The target is the reverse transcriptase RNase H-like domain-containing protein from Chenopodium quinoa.

Target sequence: MTPPLLSKTADGKSLQLYLAVSTQAVSAVLAREAESQQLPVYYISKTLLSVETRYSSLEKLVLALVVASRKIRHYFETHPIVVKTNYSVKVVLRRPELTG

Starting design, an antibody Fv numbered sequentially along each chain: VH: DVQLQESGPSLVKPSQTLSLTCSVTGDSVTGSQWSWIRKFPGNRLEYMGYVMHSNFRFYNPSLKSRISITRDTSKNQYYLDLNSVTTEDTATYYCANLLDDYWGQGTLVTVSA VL: DIVLTQSPATLSVTPGNSVSLSCRASQSVGTNLHWYQQKSHESPRLLIKAASTRESGIPSRFSGSGSGTDFTLSINSVETEDFGMYFCQQRNSHPVTFGGGTKLEIK

Predicted complex (target, then binder):
Amino acid sequence: MTPPLLSKTADGKSLQLYLAVSTQAVSAVLAREAESQQLPVYYISKTLLSVETRYSSLEKLVLALVVASRKIRHYFETHPIVVKTNYSVKVVLRRPELTG
Amino acid sequence: DVQLQESGPSLVKPSQTLSLTCSVTGDSVTGSQWSWIRKFPGNRLEYMGYVMHSNFRFYNPSLKSRISITRDTSKNQYYLDLNSVTTEDTATYYCANLLDDYWGQGTLVTVSA
Amino acid sequence: DIVLTQSPATLSVTPGNSVSLSCRASQSVGTNLHWYQQKSHESPRLLIKAASTRESGIPSRFSGSGSGTDFTLSINSVETEDFGMYFCQQRNSHPVTFGGGTKLEIK
Repeated sequence: MTPPLLSKTADGKSLQLYLAVSTQAVSAVLAREAESQQLPVYYISKTLLSVETRYSSLEKLVLALVVASRKIRHYFETHPIVVKTNYSVKVVLRRPELTG
Repeated sequence: DVQLQESGPSLVKPSQTLSLTCSVTGDSVTGSQWSWIRKFPGNRLEYMGYVMHSNFRFYNPSLKSRISITRDTSKNQYYLDLNSVTTEDTATYYCANLLDDYWGQGTLVTVSA
Repeated sequence: DIVLTQSPATLSVTPGNSVSLSCRASQSVGTNLHWYQQKSHESPRLLIKAASTRESGIPSRFSGSGSGTDFTLSINSVETEDFGMYFCQQRNSHPVTFGGGTKLEIK
């Protein structure tokens, strides 16, 4: 049985959102695949506020996703977004509201 | 404490491949972003690129197809390969993590016949 | 590429005096502008992140200001250990780029 896909009705091809988190910062890279390569489309970086540096890694990942969804809302509204992290869990998002 | 240490040859002949290793202790190369940066004679700094999870890689277009940055998570190391070097690739090479601002000590690589 | 232009190229100063170093970006980088110090035979050392946030362990005589395209690093009452190279760096756009540097030297 195939589970439902969040991105079934997307207007364009899937984009990949690579999230990186550290003690002091988060980043997000929106990429598209071309000829077996990942090509960056957009880059977001945020230096963490003092209170945010004490978040868990998962909390920082959520923060990175929220920041990205707001900055690149157009892409989230027009493409399926496959979120890539160094955790085992993958998430496909269609709309920024799902992060909010 | 996180430490980054470059290793590799100090002399490379033109047209060869420059290969460097960054050994990381105190943090895992499975997360974050792991970069190579070089400083030319005359103090010009150039960001070369990075590798991160899922083996996503970014390379500075100025290096065209000559650059490869890879990692070995079992050894907690990441690598620079720069193909077809010329004397203009003579520089001090740093491994670095710019998200948490860790830098290696740097290693001078001279490209000379 | 975003070009970062630092001025002046060299600053000669007597210890105890204050200085300001300029970095101008060819297009807006928001607050994604960082300042590094590099002394001879050492790695770059982060001083100021995100335009104005001092890195842990950096003396309070260092401060940063600016946003968009114009940024300043200020050193109040320069000390002898402050001499060396200073670089700005932007992380707003790929690739990351650095300014050409300002050499701070003893007068």

Every structure and every outcome below is computed by a model; none has been measured in an experiment.

## Round 1: heavy Q33N/H53L

Does heavy Q33N/H53L undermine what the running best already does well against the target?

Result: Yes, by a wide margin, the model predicts. The starting design remains the running best. In it, heavy Q33 (CDR-H1) rests against target A20 and hydrogen-bonds to S27. Heavy H53 (CDR-H2) lies along K84, T85 and N86, and its side chain bonds to the backbone of L19. The variant gets no reliable modelled placement, so its contacts can't be read. One possible reason is that asparagine, shorter than glutamine, falls short of S27.

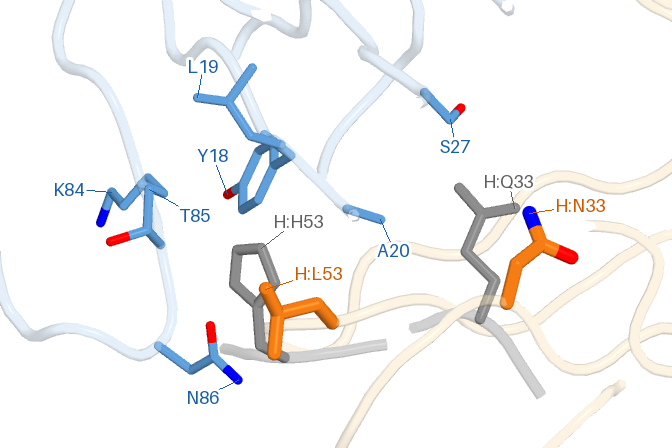
Close-up of heavy Q33N/H53L, old side chains gray, new ones orange and target residues blue, including A20, S27, K84 and N86. In every panel, a dashed line is a polar contact in that particular model; a bond that most other predictions lack is treated as absent in the text.

## Round 2: heavy F56L/F58L

Does the heavy F56L/F58L variant weaken or strengthen the association of the binder with the target?

Result: It is predicted to weaken it, so the running best stands. Both substitutions are in CDR-H2. F56 covers target Y18, V29, A31 and Q38, while L56 keeps only Y18 and V29. At 58, leucine holds on to P40 and adds Y43. Elsewhere, heavy D100 loses its bond to the backbone of Q24. Leucine is smaller than phenylalanine and has no ring, which probably explains the narrower cover at 56.

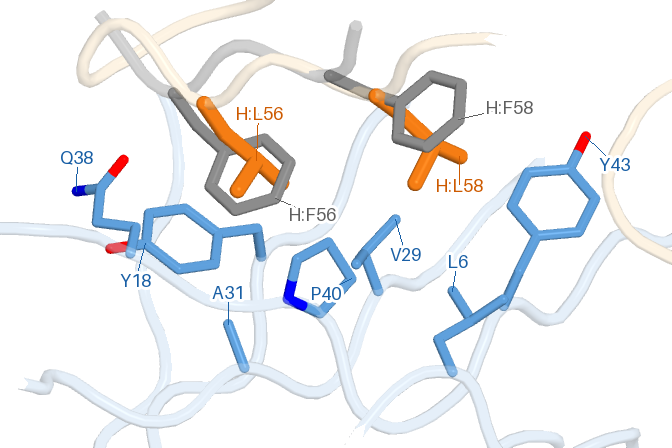
Close-up of heavy F56L/F58L with target residues Y18, V29, A31, Q38, P40 and Y43.

## Round 3: heavy H53D/F56W

Does binding survive heavy H53D/F56W intact?

Result: No, it is predicted to weaken, and the running best is kept. W56 retains all four of phenylalanine's neighbors and adds P40. D53 bonds to N86 but gives up K84, T85 and the backbone of L19. Heavy M52 gains L19 and the backbone of heavy S32 pairs with that of V21, while the backbone of heavy L99 drops its bond to S22. Aspartate is smaller than histidine, which may be why it touches less. The pair can't show which substitution costs more.

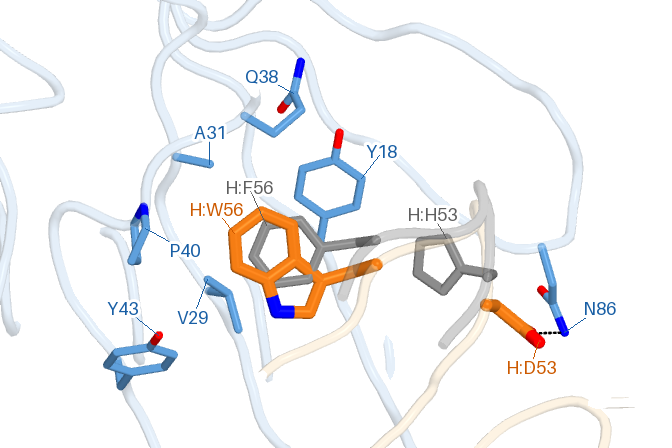
Close-up of heavy H53D/F56W with target residues Y18, A31, Q38, P40 and N86.

## Round 4: heavy G31T/M52W

What is the expected binding outcome of heavy G31T/M52W?

Result: Probably much diminished binding; the running best does not change. G31 (CDR-H1) only brushes target N86, whereas M52 (CDR-H2) sits against Y18 and A20. With both replaced, the model finds no placement it can trust, so there are no new contacts to compare. Tryptophan is far bulkier than methionine and may not fit in the same space, though threonine at 31 changes at the same time.

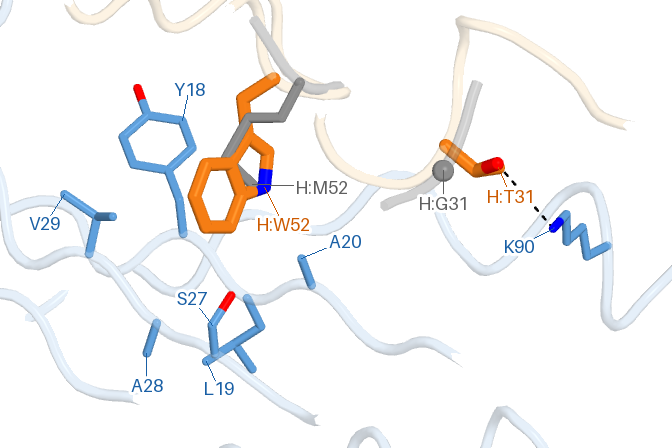
Close-up of heavy G31T/M52W with target residues Y18, L19, A20 and V29.

## Round 5: heavy S32D/L99T

Does heavy S32D/L99T make this binder stickier to the target?

Result: No, less sticky, by prediction, and the running best holds. Position 32 (CDR-H1) looks the same either way, lightly touching target A20, V21 and S22. The change shows at 99 (CDR-H3). L99 rests against S22 and A25 and its backbone bonds to S22; T99 merely skims S22, Q24 and A25. Heavy D100 gains a bond to T23, and heavy Q33 leaves A20. Threonine is smaller and more polar than leucine, which likely accounts for the thinner contact at 99.

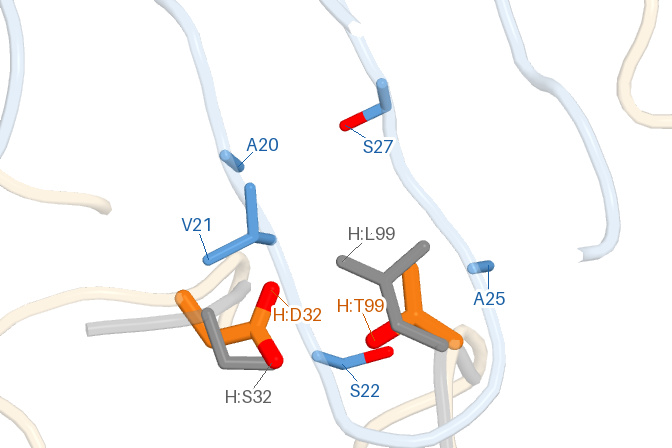
Close-up of heavy S32D/L99T with target residues A20, V21, S22 and A25.

## Round 6: heavy S32N/light R91Q

Is the heavy S32N/light R91Q variant better, worse, or the same as the running best for binding the target?

Result: Better, the model predicts, and it becomes the running best. The contacts don't say why. N32 lightly touches target V21 and S22, no longer reaching A20. Light Q91 (CDR-L3) grazes Y43 and S45, just as R91 does. The backbone of heavy L99 even loses its bond to S22. The two substitutions arrive together, so neither can be credited alone.

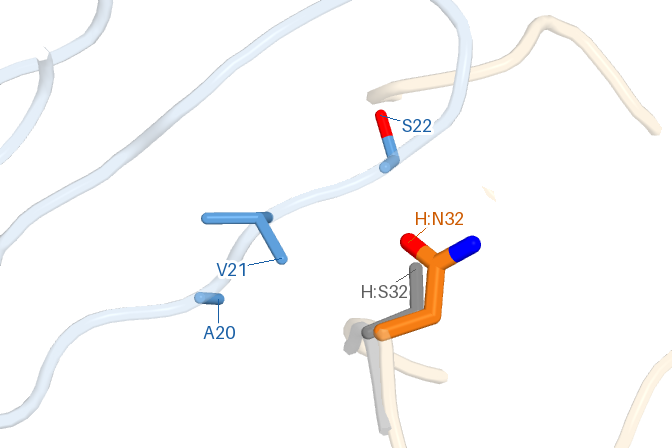
Close-up of heavy S32N with target residues A20, V21 and S22.

## Round 7: light K49Y/A50S

Does light K49Y/A50S undermine what the running best already does well against the target?

Result: Yes, it is predicted to undermine it, and the round 6 design carries on. Light K49, a framework residue, hydrogen-bonds to target Q24 and rests against T47. Y49 keeps T47 but loses Q24. Next to it, in CDR-L2, A50 sits firmly on T47, while S50 makes only passing contact. The lost bond to Q24 is a likely contributor, since tyrosine does not replace it.

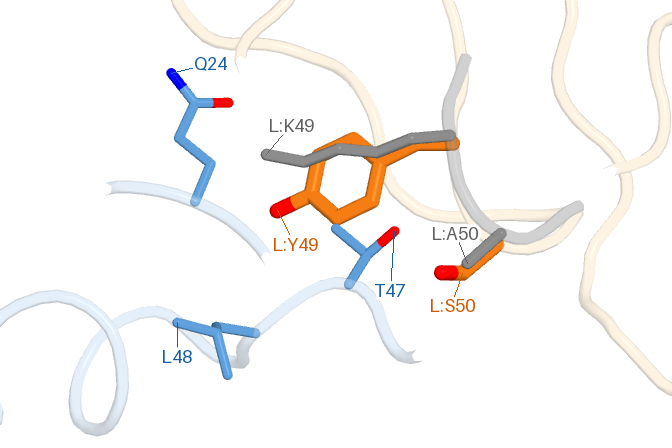
Close-up of light K49Y/A50S with target residues Q24, T47 and L48.

## Round 8: heavy D100P/light H94Q

Does the heavy D100P/light H94Q variant weaken or strengthen the association of the binder with the target?

Result: It is predicted to strengthen it, and this is the new running best. That may surprise, because heavy D100 (CDR-H3) touches S22 and T23 and bonds to S22 and to the backbones of T23 and Q24, while P100 has no lasting contact. Light Q94 (CDR-L3) keeps Y43 but leaves L6. Heavy Q33 also leaves A20, and heavy L99 leaves S22 and A25. In return, the backbone of heavy G31 bonds to that of V21, the side chain of heavy N32 bonds there too, and heavy M52 reaches L19. Perhaps these new polar contacts repay the lost ones.

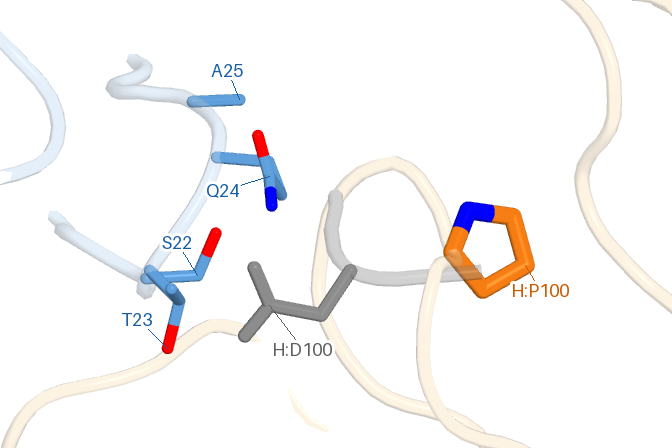
Close-up of heavy D100P with target residues S22, T23, Q24 and A25.

## Round 9: heavy G31Y/light Q91T

Does binding survive heavy G31Y/light Q91T intact?

Result: Yes, intact, with predicted binding about the same, so the running best is not replaced. G31 trades its backbone bond with V21 for a tyrosine side chain resting on target N86 and Y87. The backbone of heavy T30 gains a bond to N86. Heavy N32 shifts from S22 to A20 and V21, while M52 loses L19 and L99 loses Q24. Light T91 grazes Y43 and S45 as before. Tyrosine's large aromatic surface may roughly offset what is lost.

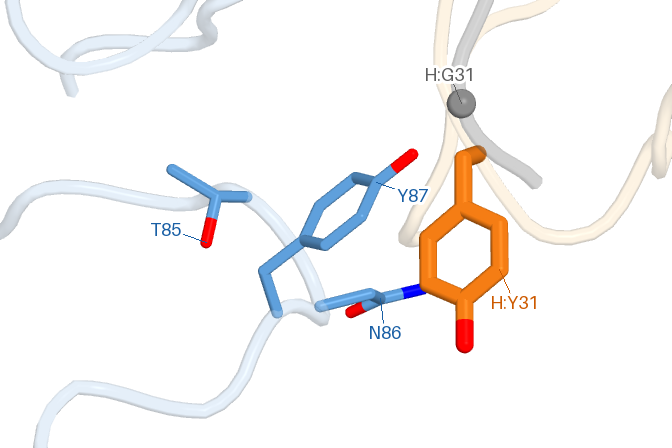
Close-up of heavy G31Y with target residues T85, N86 and Y87.

## Round 10: heavy L98I/light K49N

What is the expected binding outcome of heavy L98I/light K49N?

Result: Probably diminished binding; the running best stays. Heavy L98 (CDR-H3) lies against target S22, A25, V26 and S27. I98 leaves S22 but picks up A20 and V21. Light N49 bonds to T47 instead of Q24, and light A50 leaves T47. Heavy Q33 gains Y43, heavy Y50 gains V29, and heavy L99 loses Q24. Asparagine is shorter than lysine and may not reach Q24, although the isoleucine could also matter.

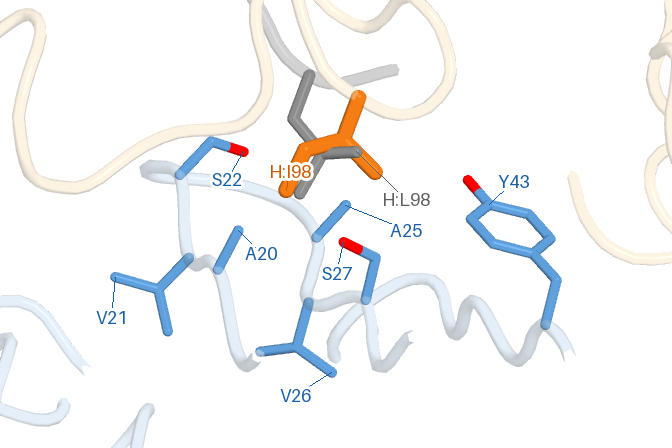
Close-up of heavy L98I with target residues A20, V21, S22, A25, V26 and S27.

## Round 11: heavy Y50I/H53L

Does heavy Y50I/H53L make this binder stickier to the target?

Result: No, far less sticky, by prediction, and the running best is untouched. Both positions are in CDR-H2. Y50 lightly touches target V29 and Y43. H53 rests on Y18, K84, T85 and N86, and its side chain bonds to the backbones of L19 and K84. The variant has no dependable modelled pose, so what replaces these contacts is unknown. Isoleucine does remove the aromatic ring beside Y43, which may hurt.

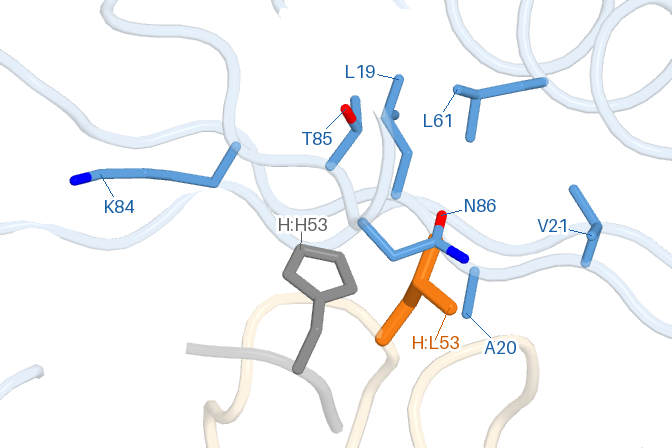
Close-up of heavy H53L, the variant laid onto the earlier design's pose, with target residues L19, K84, T85 and N86.

## Round 12: heavy L98V/light S93R

Is the heavy L98V/light S93R variant better, worse, or the same as the running best for binding the target?

Result: Much worse, the model predicts, so the running best remains. Light R93 (CDR-L3) only grazes target Y43, as S93 does. Heavy V98 keeps S22 but loses A25, V26 and S27. Valine is shorter than leucine and probably can't reach as far across this patch.

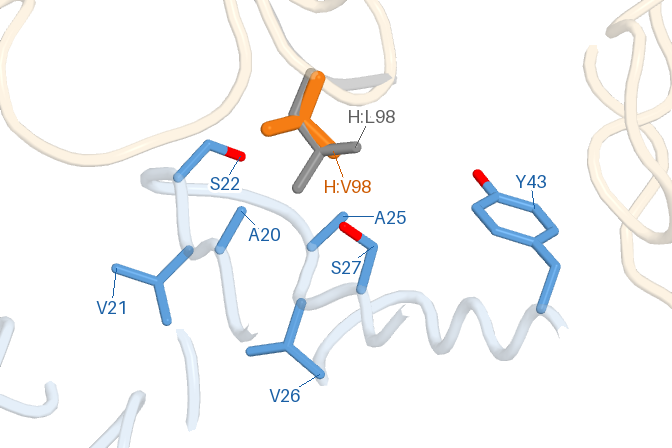
Close-up of heavy L98V with target residues S22, A25, V26 and S27.

## Round 13: heavy L98F/light Q94H

Does heavy L98F/light Q94H undermine what the running best already does well against the target?

Result: Yes, severely, by prediction, and the running best is retained. F98 stays on target A25, V26 and S27 but loses S22. Light H94 rests on Y43, as Q94 does. The larger differences are elsewhere: heavy G31 and N32 both lose their bonds to the backbone of V21, and heavy H53 loses its bond to the backbone of K84. The bulkier phenylalanine may fit poorly here, but the histidine changes alongside it.

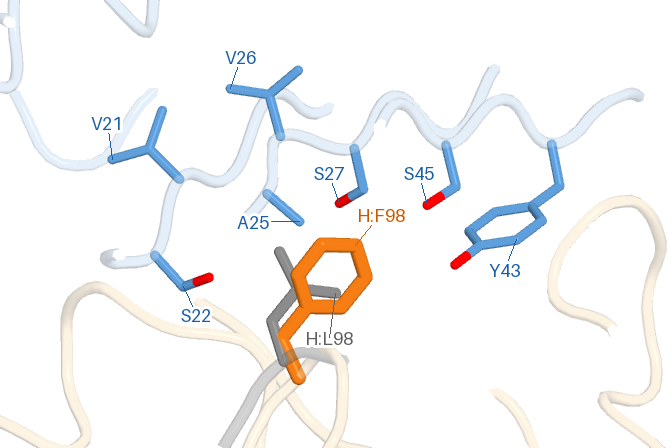
Close-up of heavy L98F with target residues V21, S22, A25, V26 and S27.

## Round 14: heavy H53D/light N32Y

Does the heavy H53D/light N32Y variant weaken or strengthen the association of the binder with the target?

Result: It is predicted to weaken it greatly, leaving the running best in place. Heavy D53 barely meets target Y18 and loses K84, T85, N86 and both backbone bonds. Light Y32 (CDR-L1) swaps light contact with S45 and T47 for a hydrogen bond to K71. Aspartate's opposite charge might be expected to attract K84, yet the model shows no contact between them; its smaller side chain may simply not reach.

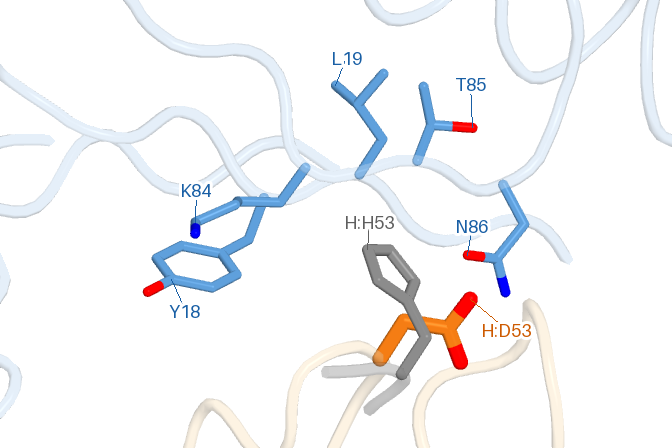
Close-up of heavy H53D with target residues Y18, L19, K84, T85 and N86.

## Round 15: heavy L98A/L99F

Does binding survive heavy L98A/L99F intact?

Result: No, it is predicted to weaken badly, and the running best continues. L98 covers target S22, A25, V26 and S27, while L99 rests on Q24. The model gives the variant no trustworthy pose, so its contacts stay unknown. Alanine is probably too small to fill the space leucine occupies, though phenylalanine at 99 might contribute.

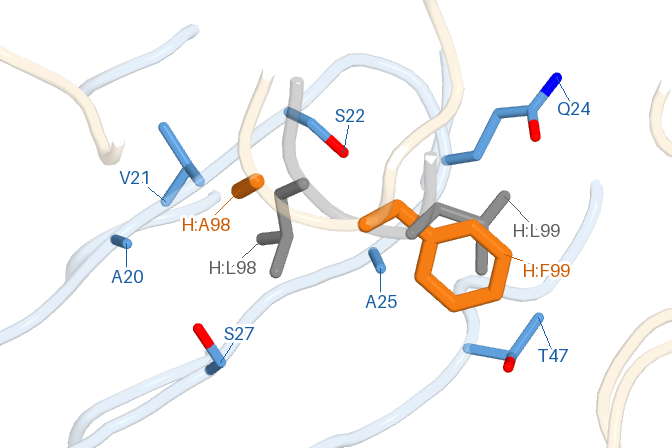
Close-up of heavy L98A/L99F with target residues S22, Q24, A25, V26 and S27.

## Round 16: heavy G31N/L99E

What is the expected binding outcome of heavy G31N/L99E?

Result: Probably diminished binding, so the running best stands. N31 bonds to target N86, and the backbone pairing with V21 is gone. E99 looks busy: it bonds to S22 and to the backbone of A25, and touches Q24 and A25. Heavy D101 gains a bond to Q24 and heavy L98 exchanges S22 for A20, while H53 loses Y18 and its bond to the backbone of K84. The new bonds don't bring a better prediction, perhaps because glutamate's charge is costly to strip of water.

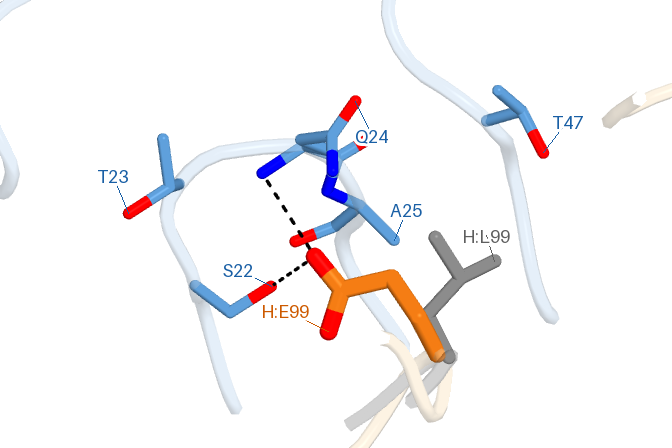
Close-up of heavy L99E with target residues S22, T23, Q24 and A25.

## Round 17: heavy Y50F/H53V

Does heavy Y50F/H53V make this binder stickier to the target?

Result: Yes, stickier, by prediction, and it takes over as the running best. F50 settles against target V29 and Y43, which Y50 only grazes. V53 keeps Y18, K84 and T85 but gives up N86 and the bonds to the backbones of L19 and K84. Heavy Q33 gains a bond to Y43, and heavy M52 gains V29. Phenylalanine, lacking tyrosine's hydroxyl, plausibly suits the greasy surface of V29 and Y43 better; valine's share is unknown.

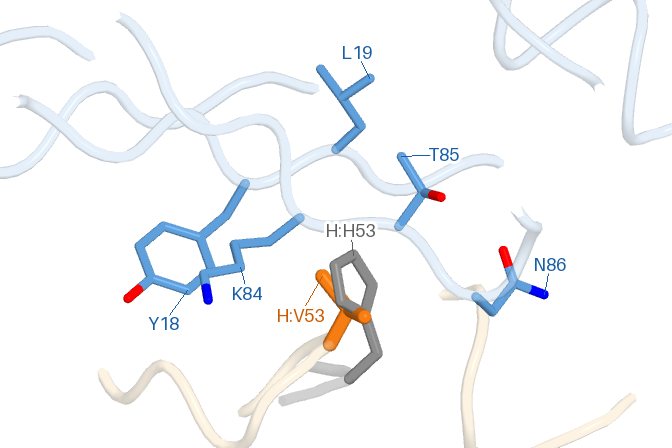
Close-up of heavy H53V with target residues Y18, L19, K84, T85 and N86.

## Round 18: heavy N32S/M52L

Is the heavy N32S/M52L variant better, worse, or the same as the running best for binding the target?

Result: Much worse, the model predicts, and the round 17 design is kept. S32 still bonds to the backbone of target V21 but leaves S22. M52 spans Y18, L19, A20 and V29; L52 retains only Y18. Heavy Q33 loses its bond to Y43, V53 loses Y18 and K84, and L98 gains V21. Leucine is shorter than methionine and probably can't span the same stretch.

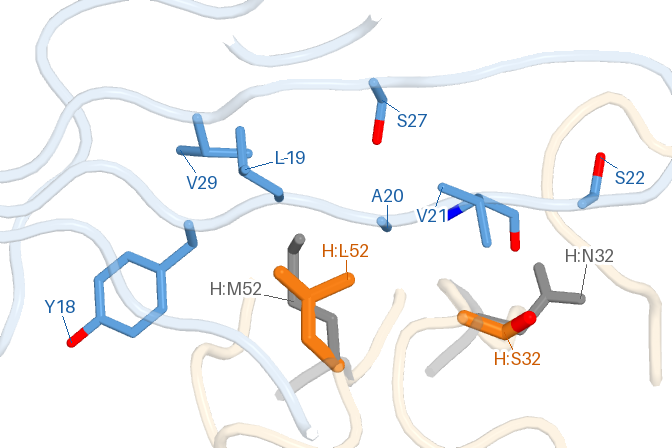
Close-up of heavy N32S/M52L with target residues Y18, L19, A20, V21, S22 and V29.

## The design that comes out best

The best design overall is the one from round 17. It carries heavy S32N/Y50F/H53V/D100P and light R91Q/H94Q, and is predicted to bind far better than the start.

Final design: VH: DVQLQESGPSLVKPSQTLSLTCSVTGDSVTGNQWSWIRKFPGNRLEYMGFVMVSNFRFYNPSLKSRISITRDTSKNQYYLDLNSVTTEDTATYYCANLLPDYWGQGTLVTVSA VL: DIVLTQSPATLSVTPGNSVSLSCRASQSVGTNLHWYQQKSHESPRLLIKAASTRESGIPSRFSGSGSGTDFTLSINSVETEDFGMYFCQQQNSQPVTFGGGTKLEIK

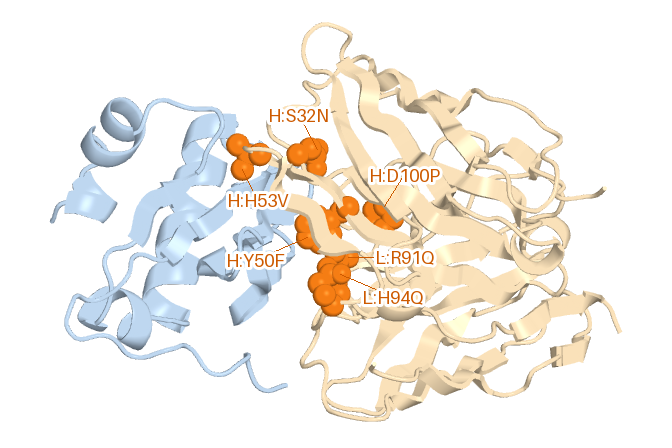
The whole final complex, target pale blue and binder pale orange, with the side chains that differ from the start as orange spheres.

## What this target wants from a binder

The predictions favor a heavy chain that lays greasy side chains across the target's strands. At heavy 98, leucine looks hard to replace: isoleucine, valine, phenylalanine and alanine all appear in losing pairs. Heavy 52 favors methionine, long enough to span Y18 to A20 and V29; tryptophan and leucine both come with large predicted losses. Heavy 56 favors phenylalanine over leucine or tryptophan, and heavy 50 favors a phenylalanine ring against V29 and Y43.

Polar contacts matter at the edges. Heavy G31 and N32 bond to the backbone of V21, and heavy Q33 bonds to S27 and Y43. Light K49 reaches Q24, a bond that tyrosine and asparagine both lose. Light A50 sits on T47, and light Q91 and Q94 meet Y43.

The predictions advise against aspartate or leucine at heavy 53, where valine does well alongside F50, and against threonine, phenylalanine or glutamate at heavy 99. They also warn against counting bonds: D100P gives up several within a winning pair, and L99E adds several within a losing one. Every round changes two residues, so each of these preferences is a lead to test singly, not a settled rule.